The target was a DsrE/DsrF-like family protein from Planctomycetia, with the sequence: MLFRVMFLATLLLPLAQSSARADDAKPAGDKQQVVVHLSHFTDDLHRCFMALKVANLMQEHGAEVTIFLDLEGVRLAERRQSLDLTWGPDSPTLSTHYDSFTEGGGKVVVCPHCAKSARIGDGALKRNAEIATMPSLGKMLMDADKIMDY

The starting design was a 67-residue minibinder, with the sequence: QSHLARQLKQQLKNLKDSDDPEQQARNVINFLVHTARNYPDLLEEVLRLLQWFVREVARIILDRAQQ

A model of the two together, with the target as the first chain:
């Protein structure tokens, strides 16, 4: 009788230790950090629509979302560039998707080298858009839980 | 044919089925004007595409007005 009880107690200890690994779970209140990367503009407007729609979708599901723009994508963030295009008849415009994203707290981050090449300064960007520094860009990308490319 | 020309052909398809084709056409024209200002190296292409786009829009709107 004593040996059977000791044997059962020994077998249960590994299961208790396995439960201890759940303590490494992400702290309560942490949102998923999602980066939506977009490298296109006039060369592929459809990708612009998809990137903005997916960014809004992830935000609606509780993620903290940043849109990262480089290459041709940086021009999407120019203040004096209209985004009042649709992709289907009478569908929401790209500007509607942008405004919905930023009104929901979404941020837009622009590659500093690509902005410089495009002659886009900080004062020339749309709402909630900023030119990153290389250190802040690196940290954002390394801290992301998900990165989606468009 | 250029990447921008392909994008504009999609915009023309949208216009054929739009409830307000004149407003959508104005929005595309405004986009092109901004693009010409912001992309100096594309100015000649954008101006040529703008001329073509306006002619196609006029054809679509007039055809729909006869229905």
């Amino acid at each position: 009788m004593l040996f059977r009880v000791m044997f059962l107690a020994t077998l249960l200890l590994p299961l208790a230790q396995s439960s201890a690994r759940a303590d490494d779970a992400k702290p309560a209140g942490d949102k998923q950090q999602v980066v939506v990367h977009l490298s296109h503009f006039t060369d592929d407007l459809h990708r612009c629509f998809m990137a903005l729609k997916v960014a809004n979708l992830m935000q609606e599901h509780g993620a903290e979302v940043t849109i990262f723009l480089d290459l041709e994508g940086v021009r999407l963030a120019e203040r004096r560039q209209s985004l009042d295009l649709t992709w289907g008849p009478d569908s929401p415009t790209l500007s509607t998707h942008y405004d919905s994203f930023t009104e929901g707290g979404g941020k837009v981050v622009v590659c500093p080298h690509c902005a410089k090449s495009a002659r886009i300064g900080d004062g020339a960007l749309k709402r909630n858009a900023e030119i990153a520094t290389m250190p802040s860009l690196g940290k954002m990308l390394m801290d992301a839980d998900k990165i989606m490319d468009y | 044919q250029s990447h921008l020309a392909r994008q504009l052909k999609q915009q023309l398809k949208n216009l054929k089925d739009s409830d307000d084709p004149e407003q959508q056409a104005r929005n595309v024209i405004n986009f092109l004007v901004h693009t010409a200002r912001n992309y100096p190296d594309l100015l000649e292409e954008v101006l040529r595409l703008l001329q073509w786009f306006v002619r196609e829009v006029a054809r679509i709107i007039l055809d729909r007005a006869q229905q």

The site consisted mainly of target loops, spanning F41 to D44 and E78 to D90, flanked by helical residues including L45 and R75. The binder's first helix lay along target D43 to L45 and T86 to P89, the following loop met target D90, and the second helix reached from target L85 toward R75. All structures and effects described here were computed, and none was confirmed by experiment. Each variant was made from, and compared with, the best design up to that point, termed the reference.

The first variant was N14L/N27Y. Binder N14 had hydrogen-bonded to the backbone of target T86 and W87 and touched G88 and P89, while binder N27 rested against target D84. The pair was predicted to diminish binding sharply. L14 touched only target W87, Y27 reached target D84 and T93, and binder residues 17 to 19 lost contacts with target P89 and D90. This loosened hold on the target loop may explain the result, although either mutation could have caused it.

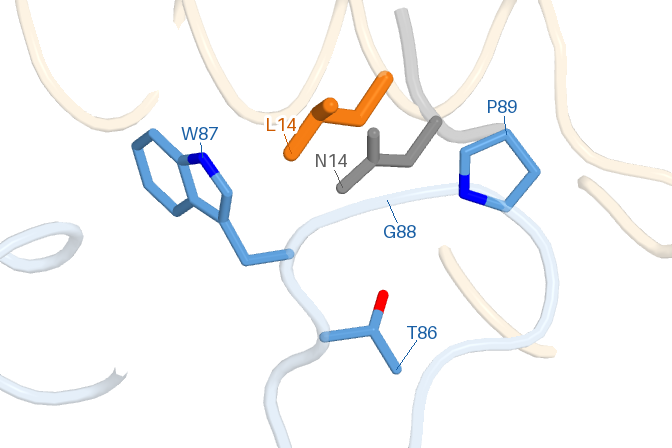
N14L beside target T86 to P89, with the old side chain in gray, the new one in orange and target residues in blue. The close-ups each come from a single predicted structure, whose polar contacts are dashed; some don't hold up in repeat predictions, and the text doesn't count them.

In Q7N/S18T, the original glutamine had contacted target D44 and L45, hydrogen-bonding to the L45 backbone, and the serine had bonded to target D90. Binding was predicted to diminish. T18 retained its bond, but N7 merely touched target L45 and W87, and binder Y39 lost its bond to target R75. Asparagine, one methylene shorter than glutamine, probably could not reach the backbone.

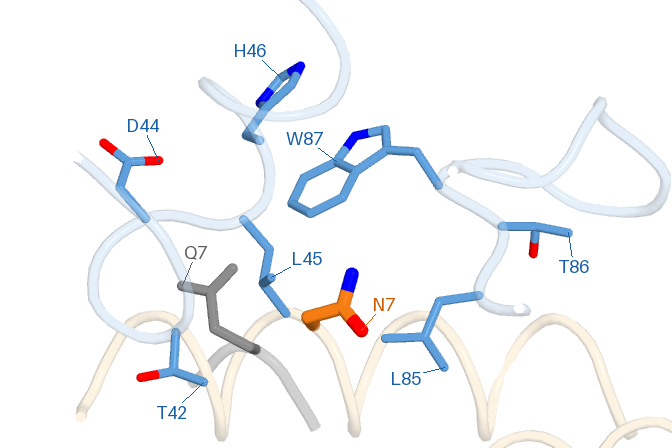
Q7N among target residues including D44, L45 and W87.

Q11F/F31Y altered both helices. Binder Q11 had bonded to the backbone of target T86, and F31 had nestled among target F41, T42, L45, Q81 and L85. Predicted binding was greatly diminished, and the complex could not be modelled reliably. Phenylalanine cannot reproduce the glutamine's hydrogen bond, and tyrosine would bring a hydroxyl into a largely nonpolar pocket, so either was a plausible cause.

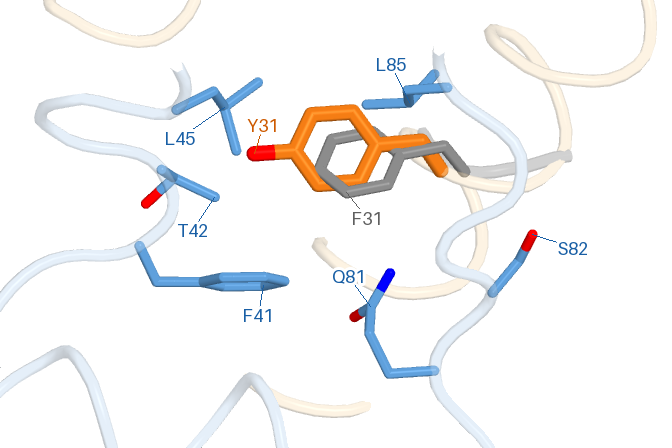
F31Y, superimposed on the reference pose, with target F41, T42, L45, Q81 and L85.

Q7L/F31N replaced the binder's link to the target L45 backbone and the ring lying between target F41, L45 and L85. This combination was predicted to diminish binding severely, leaving no dependable placement of the binder. Exchanging a polar group for a nonpolar one, and the reverse, presumably sacrificed both a hydrogen bond and hydrophobic burial.

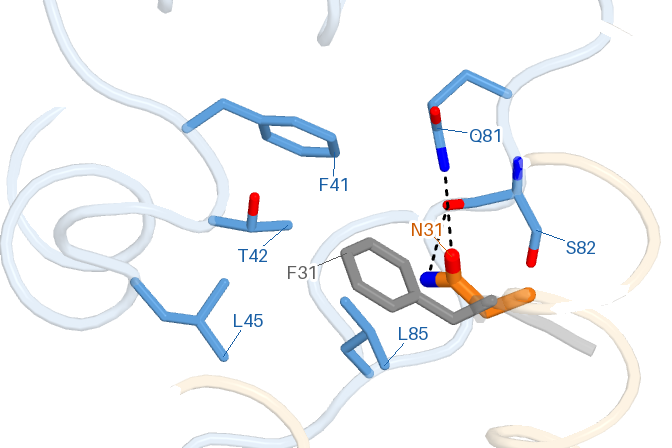
F31N with target F41, T42, L45, Q81 and L85.

L4I/D19P changed a leucine that only grazed target T42 and an aspartate whose backbone bonded to target D90, despite their like charges. The variant was predicted to diminish binding. I4 remained peripheral, while P19 touched target D90 without bonding to it, and binder S18 lost its bond there too. Proline has no backbone amide hydrogen to donate, which made it the likelier cause.

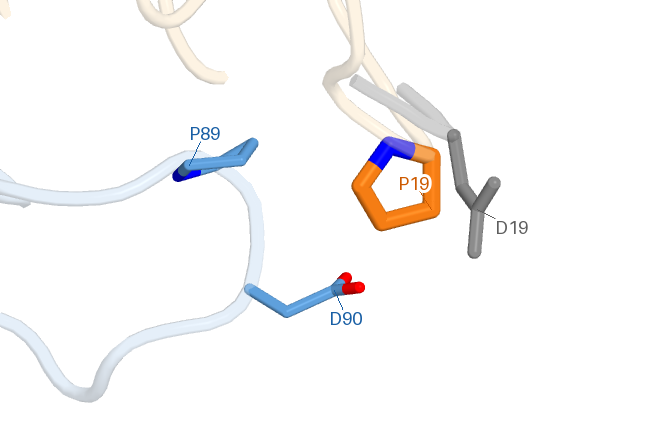
D19P next to target P89 and D90.

N14S/D19S put serines in place of the asparagine bonded to the target T86 and W87 backbone and the aspartate beside target D90. Together they were predicted to boost binding, and this variant became the reference. S14 bonded to the backbone of target G88, and S19 kept the backbone bond to target D90 while adding one through its side chain. Binder S18 and Y39 lost their bonds to target D90 and R75, respectively. Replacing charge repulsion with a hydrogen bond may have outweighed those losses, though the serines were not tested separately.

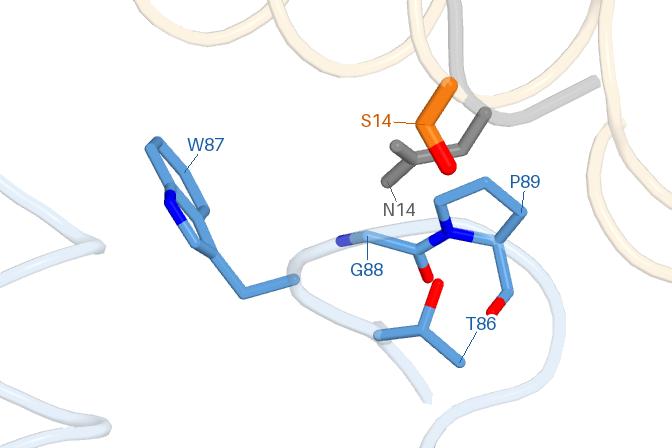
N14S with target T86, W87, G88 and P89.

On this background, Q7V/V28W removed the glutamine at target D44 and L45 and enlarged a valine that touched target L85. A large drop in binding was predicted. V7 contacted only target W87, and W28 spanned target L45 and L85. Binder H3 took over the L45 backbone bond, but binder Q11, F31 and N38 lost contacts with target T86, T42 and E78, respectively. The bulky indole may have shifted the helices from their seat.

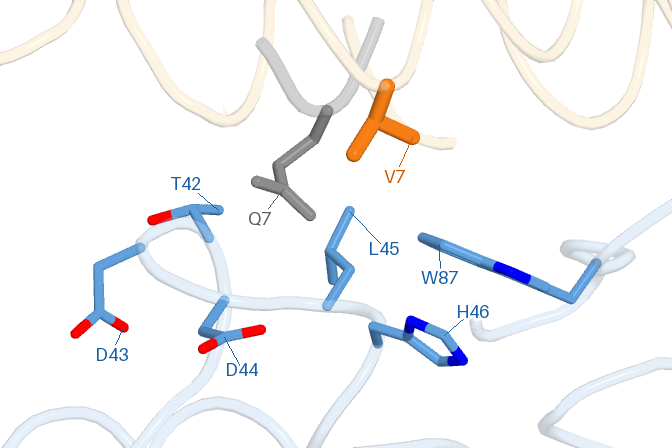
Q7V with target residues including D44, L45 and W87.

N27Y/Y39E concerned an asparagine now bonded to the backbone of target D84 and a tyrosine resting on target R75. The pair was predicted to diminish binding markedly, and no trustworthy complex emerged. Glutamate might have paired with the arginine, but would also have approached acidic target E78. N27Y had now featured in two unfavorable variants, suggesting that a small amide suited this position better.

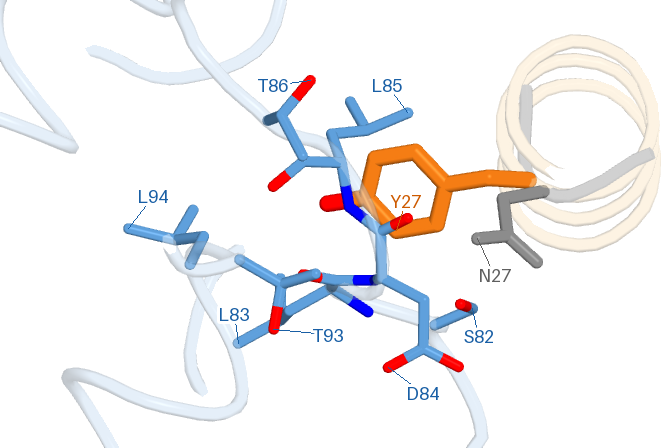
N27Y, superimposed on the reference pose, with target S82 to T86, T93 and L94.

In L4Q/N30S, the leucine had by now settled against target T42, and the asparagine only brushed target S82. Predicted binding fell steeply, with the binder's position left uncertain. Such modest contacts did not readily explain the loss, although weaker packing or helix stability within the binder was possible.

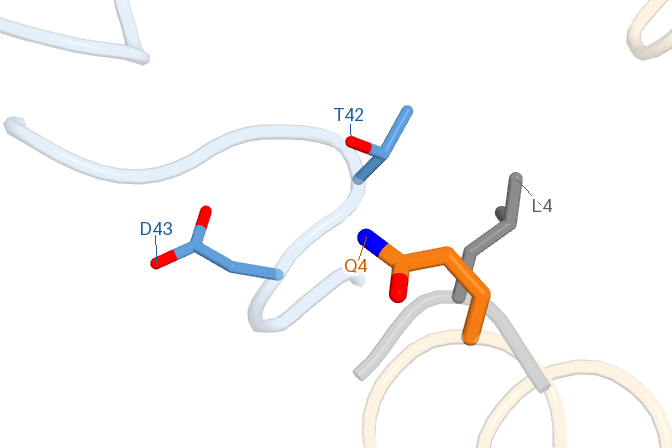
L4Q near target T42 and D43.

F31H/R37S exchanged the pocket phenylalanine, whose backbone now also bonded to target Q81, and an arginine that bonded to the backbone of target R80 while lying near its positive charge. These mutations were predicted to diminish binding greatly and yielded no credible arrangement. Histidine, smaller and more polar, would probably be a poor match for target F41, L45 and L85.

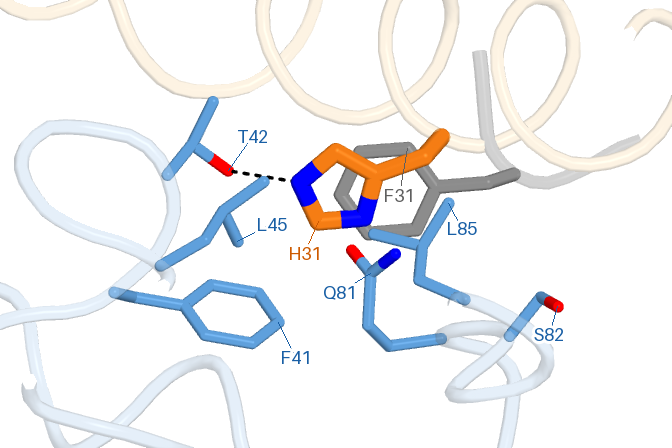
F31H with target F41, T42, L45, Q81 and L85.

Q7W/F31Y enlarged both the side chain bonded to the target L45 backbone and the ring on the other side of that leucine. Binding was predicted to be much diminished, and the complex was poorly defined. Crowding around target L45 was a reasonable explanation, but could not be assigned to one mutation.

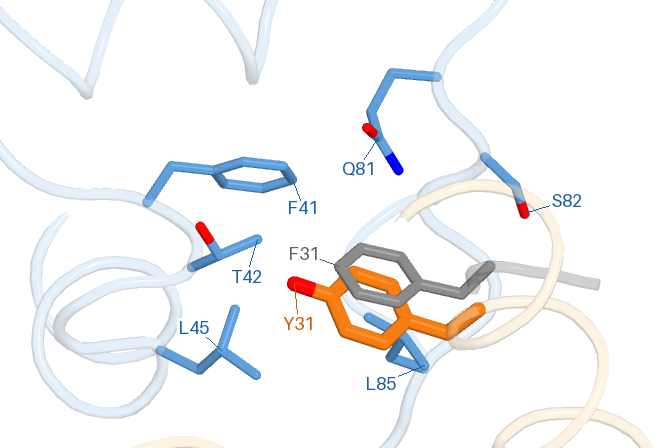
F31Y surrounded by target F41, T42, L45, Q81, S82 and L85.

Q7H/S18H introduced histidines for the glutamine at target D44 and L45 and for a serine now only skimming target P89 and D90. The prediction was a pronounced loss of binding. H7 touched target L45 and W87 without the backbone bond, H18 stayed marginal, and binder D17 lost contact with target P89. A rigid ring apparently could not position a donor as glutamine had.

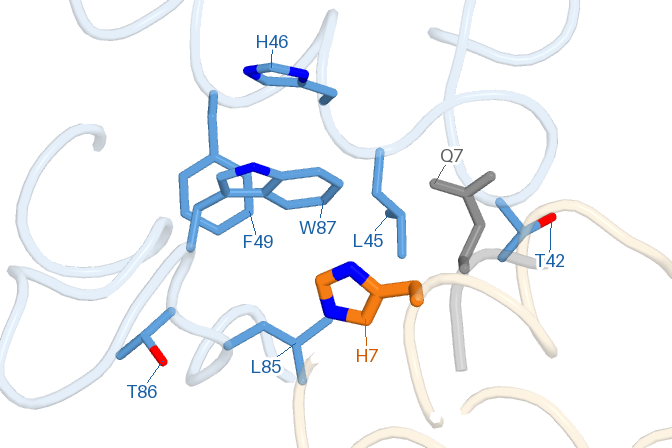
Q7H among target residues including L45, H46 and W87.

Q7R/R37I replaced the residues bonded to the backbone at target L45 and R80. It was predicted to diminish binding strongly. R7 touched target L45 and W87 but formed neither that bond nor a salt bridge with target D44, and I37 made no lasting contact. Binder H34 and T35 gained contacts with target R80 and Q81, whereas binder Q10, S14 and F31 lost theirs with target W87, G88 and T42. The long arginine may have displaced the first helix.

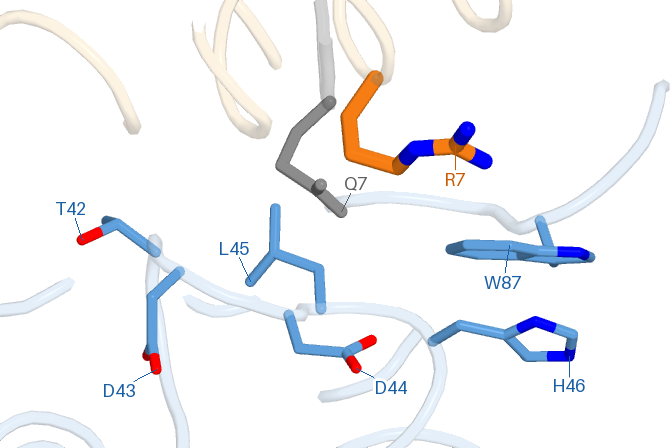
Q7R with target T42 to H46 and W87.

N30Y/F31H changed neighboring residues, one at the fringe of target S82 and the other among target F41, L45 and L85. Predicted binding was again heavily diminished, with no reliable binding mode. Every replacement of binder F31 had ended this way, pointing to a need for phenylalanine, although each had carried a second mutation.

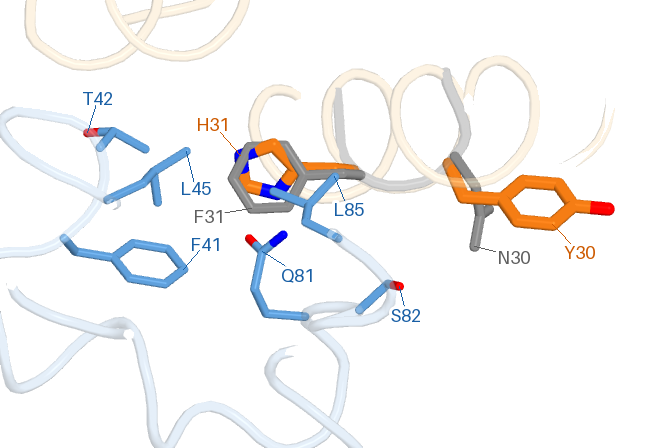
N30Y/F31H, superimposed on the reference pose, with target F41, T42, L45, Q81, S82 and L85.

S14I/R37D replaced the serine bonded to the target G88 backbone and the arginine alongside target R80. This pair was predicted to boost binding and became the new reference. I14 lay against target W87, G88 and P89, D37 had no persistent partner, and binder Y39 regained its bond to target R75. Nonpolar packing on the loop and relief of repulsion from target R80 could both have contributed. Leucine at position 14 had reached only W87, so side-chain shape may have mattered, though it had been accompanied by N27Y.

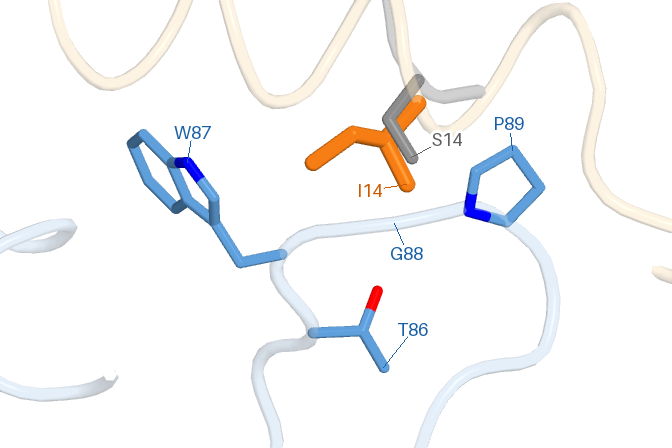
S14I with target T86, W87, G88 and P89.

K13E/K16R altered two lysines in the first helix, neither in regular contact with the target. Predicted binding was essentially unchanged, and the reference was retained. The new side chains also stayed clear of the target, which probably explained why even a charge reversal mattered little.

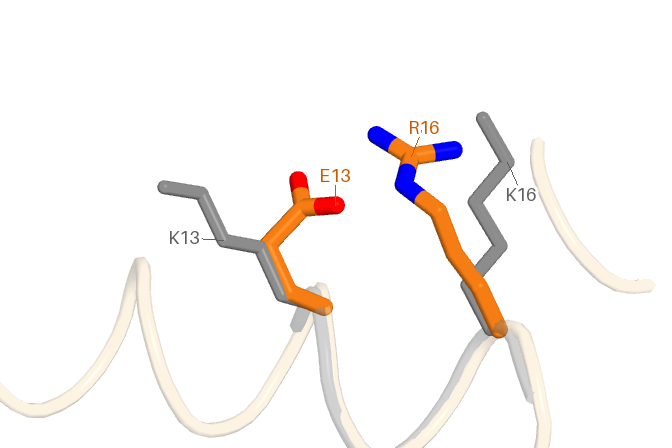
K13E/K16R, with no target residue near enough to be drawn.

The best design overall therefore differed from the start by N14I/D19S/R37D. It was predicted to bind far better, through a confidently modelled interface, and had the sequence: QSHLARQLKQQLKILKDSSDPEQQARNVINFLVHTADNYPDLLEEVLRLLQWFVREVARIILDRAQQ

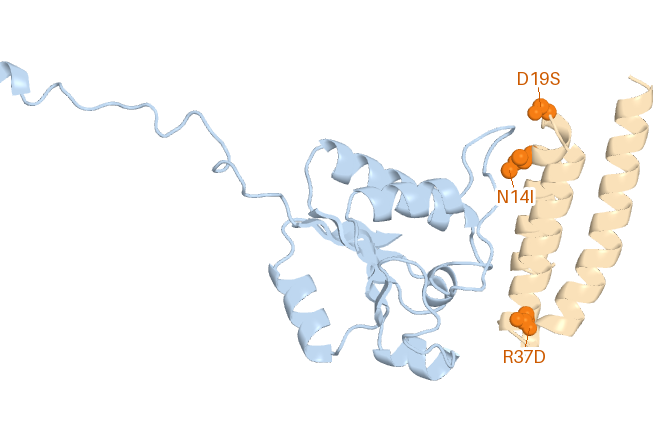
The final complex, with the target in pale blue, the binder in pale orange and side chains differing from the start as orange spheres.

Because mutations came in pairs, the preferences of individual positions remained inferences. The predictions favored a nonpolar center, with phenylalanine at binder position 31 against target F41, L45 and L85 and a compact valine at 28. Around it, they favored amides able to reach the target backbone: glutamine at 7 for L45, glutamine at 11 for T86 and asparagine at 27 for D84. Isoleucine at 14 suited the target's W87 to P89 surface, and serine at 19 suited target D90. At the edges, the best design kept L4 on target T42, H34 and N38 along target R80 to S82, and Y39 on target R75.

The predictions argued against polar replacements for binder F31, any tested substitute for Q7, bulky aromatics at 27 or 28, and proline at 19. They also favored avoiding like charges, whether an acid at 19 facing target D90 or a base at 37 facing target R80, while binder positions 13 and 16 appeared tolerant of change.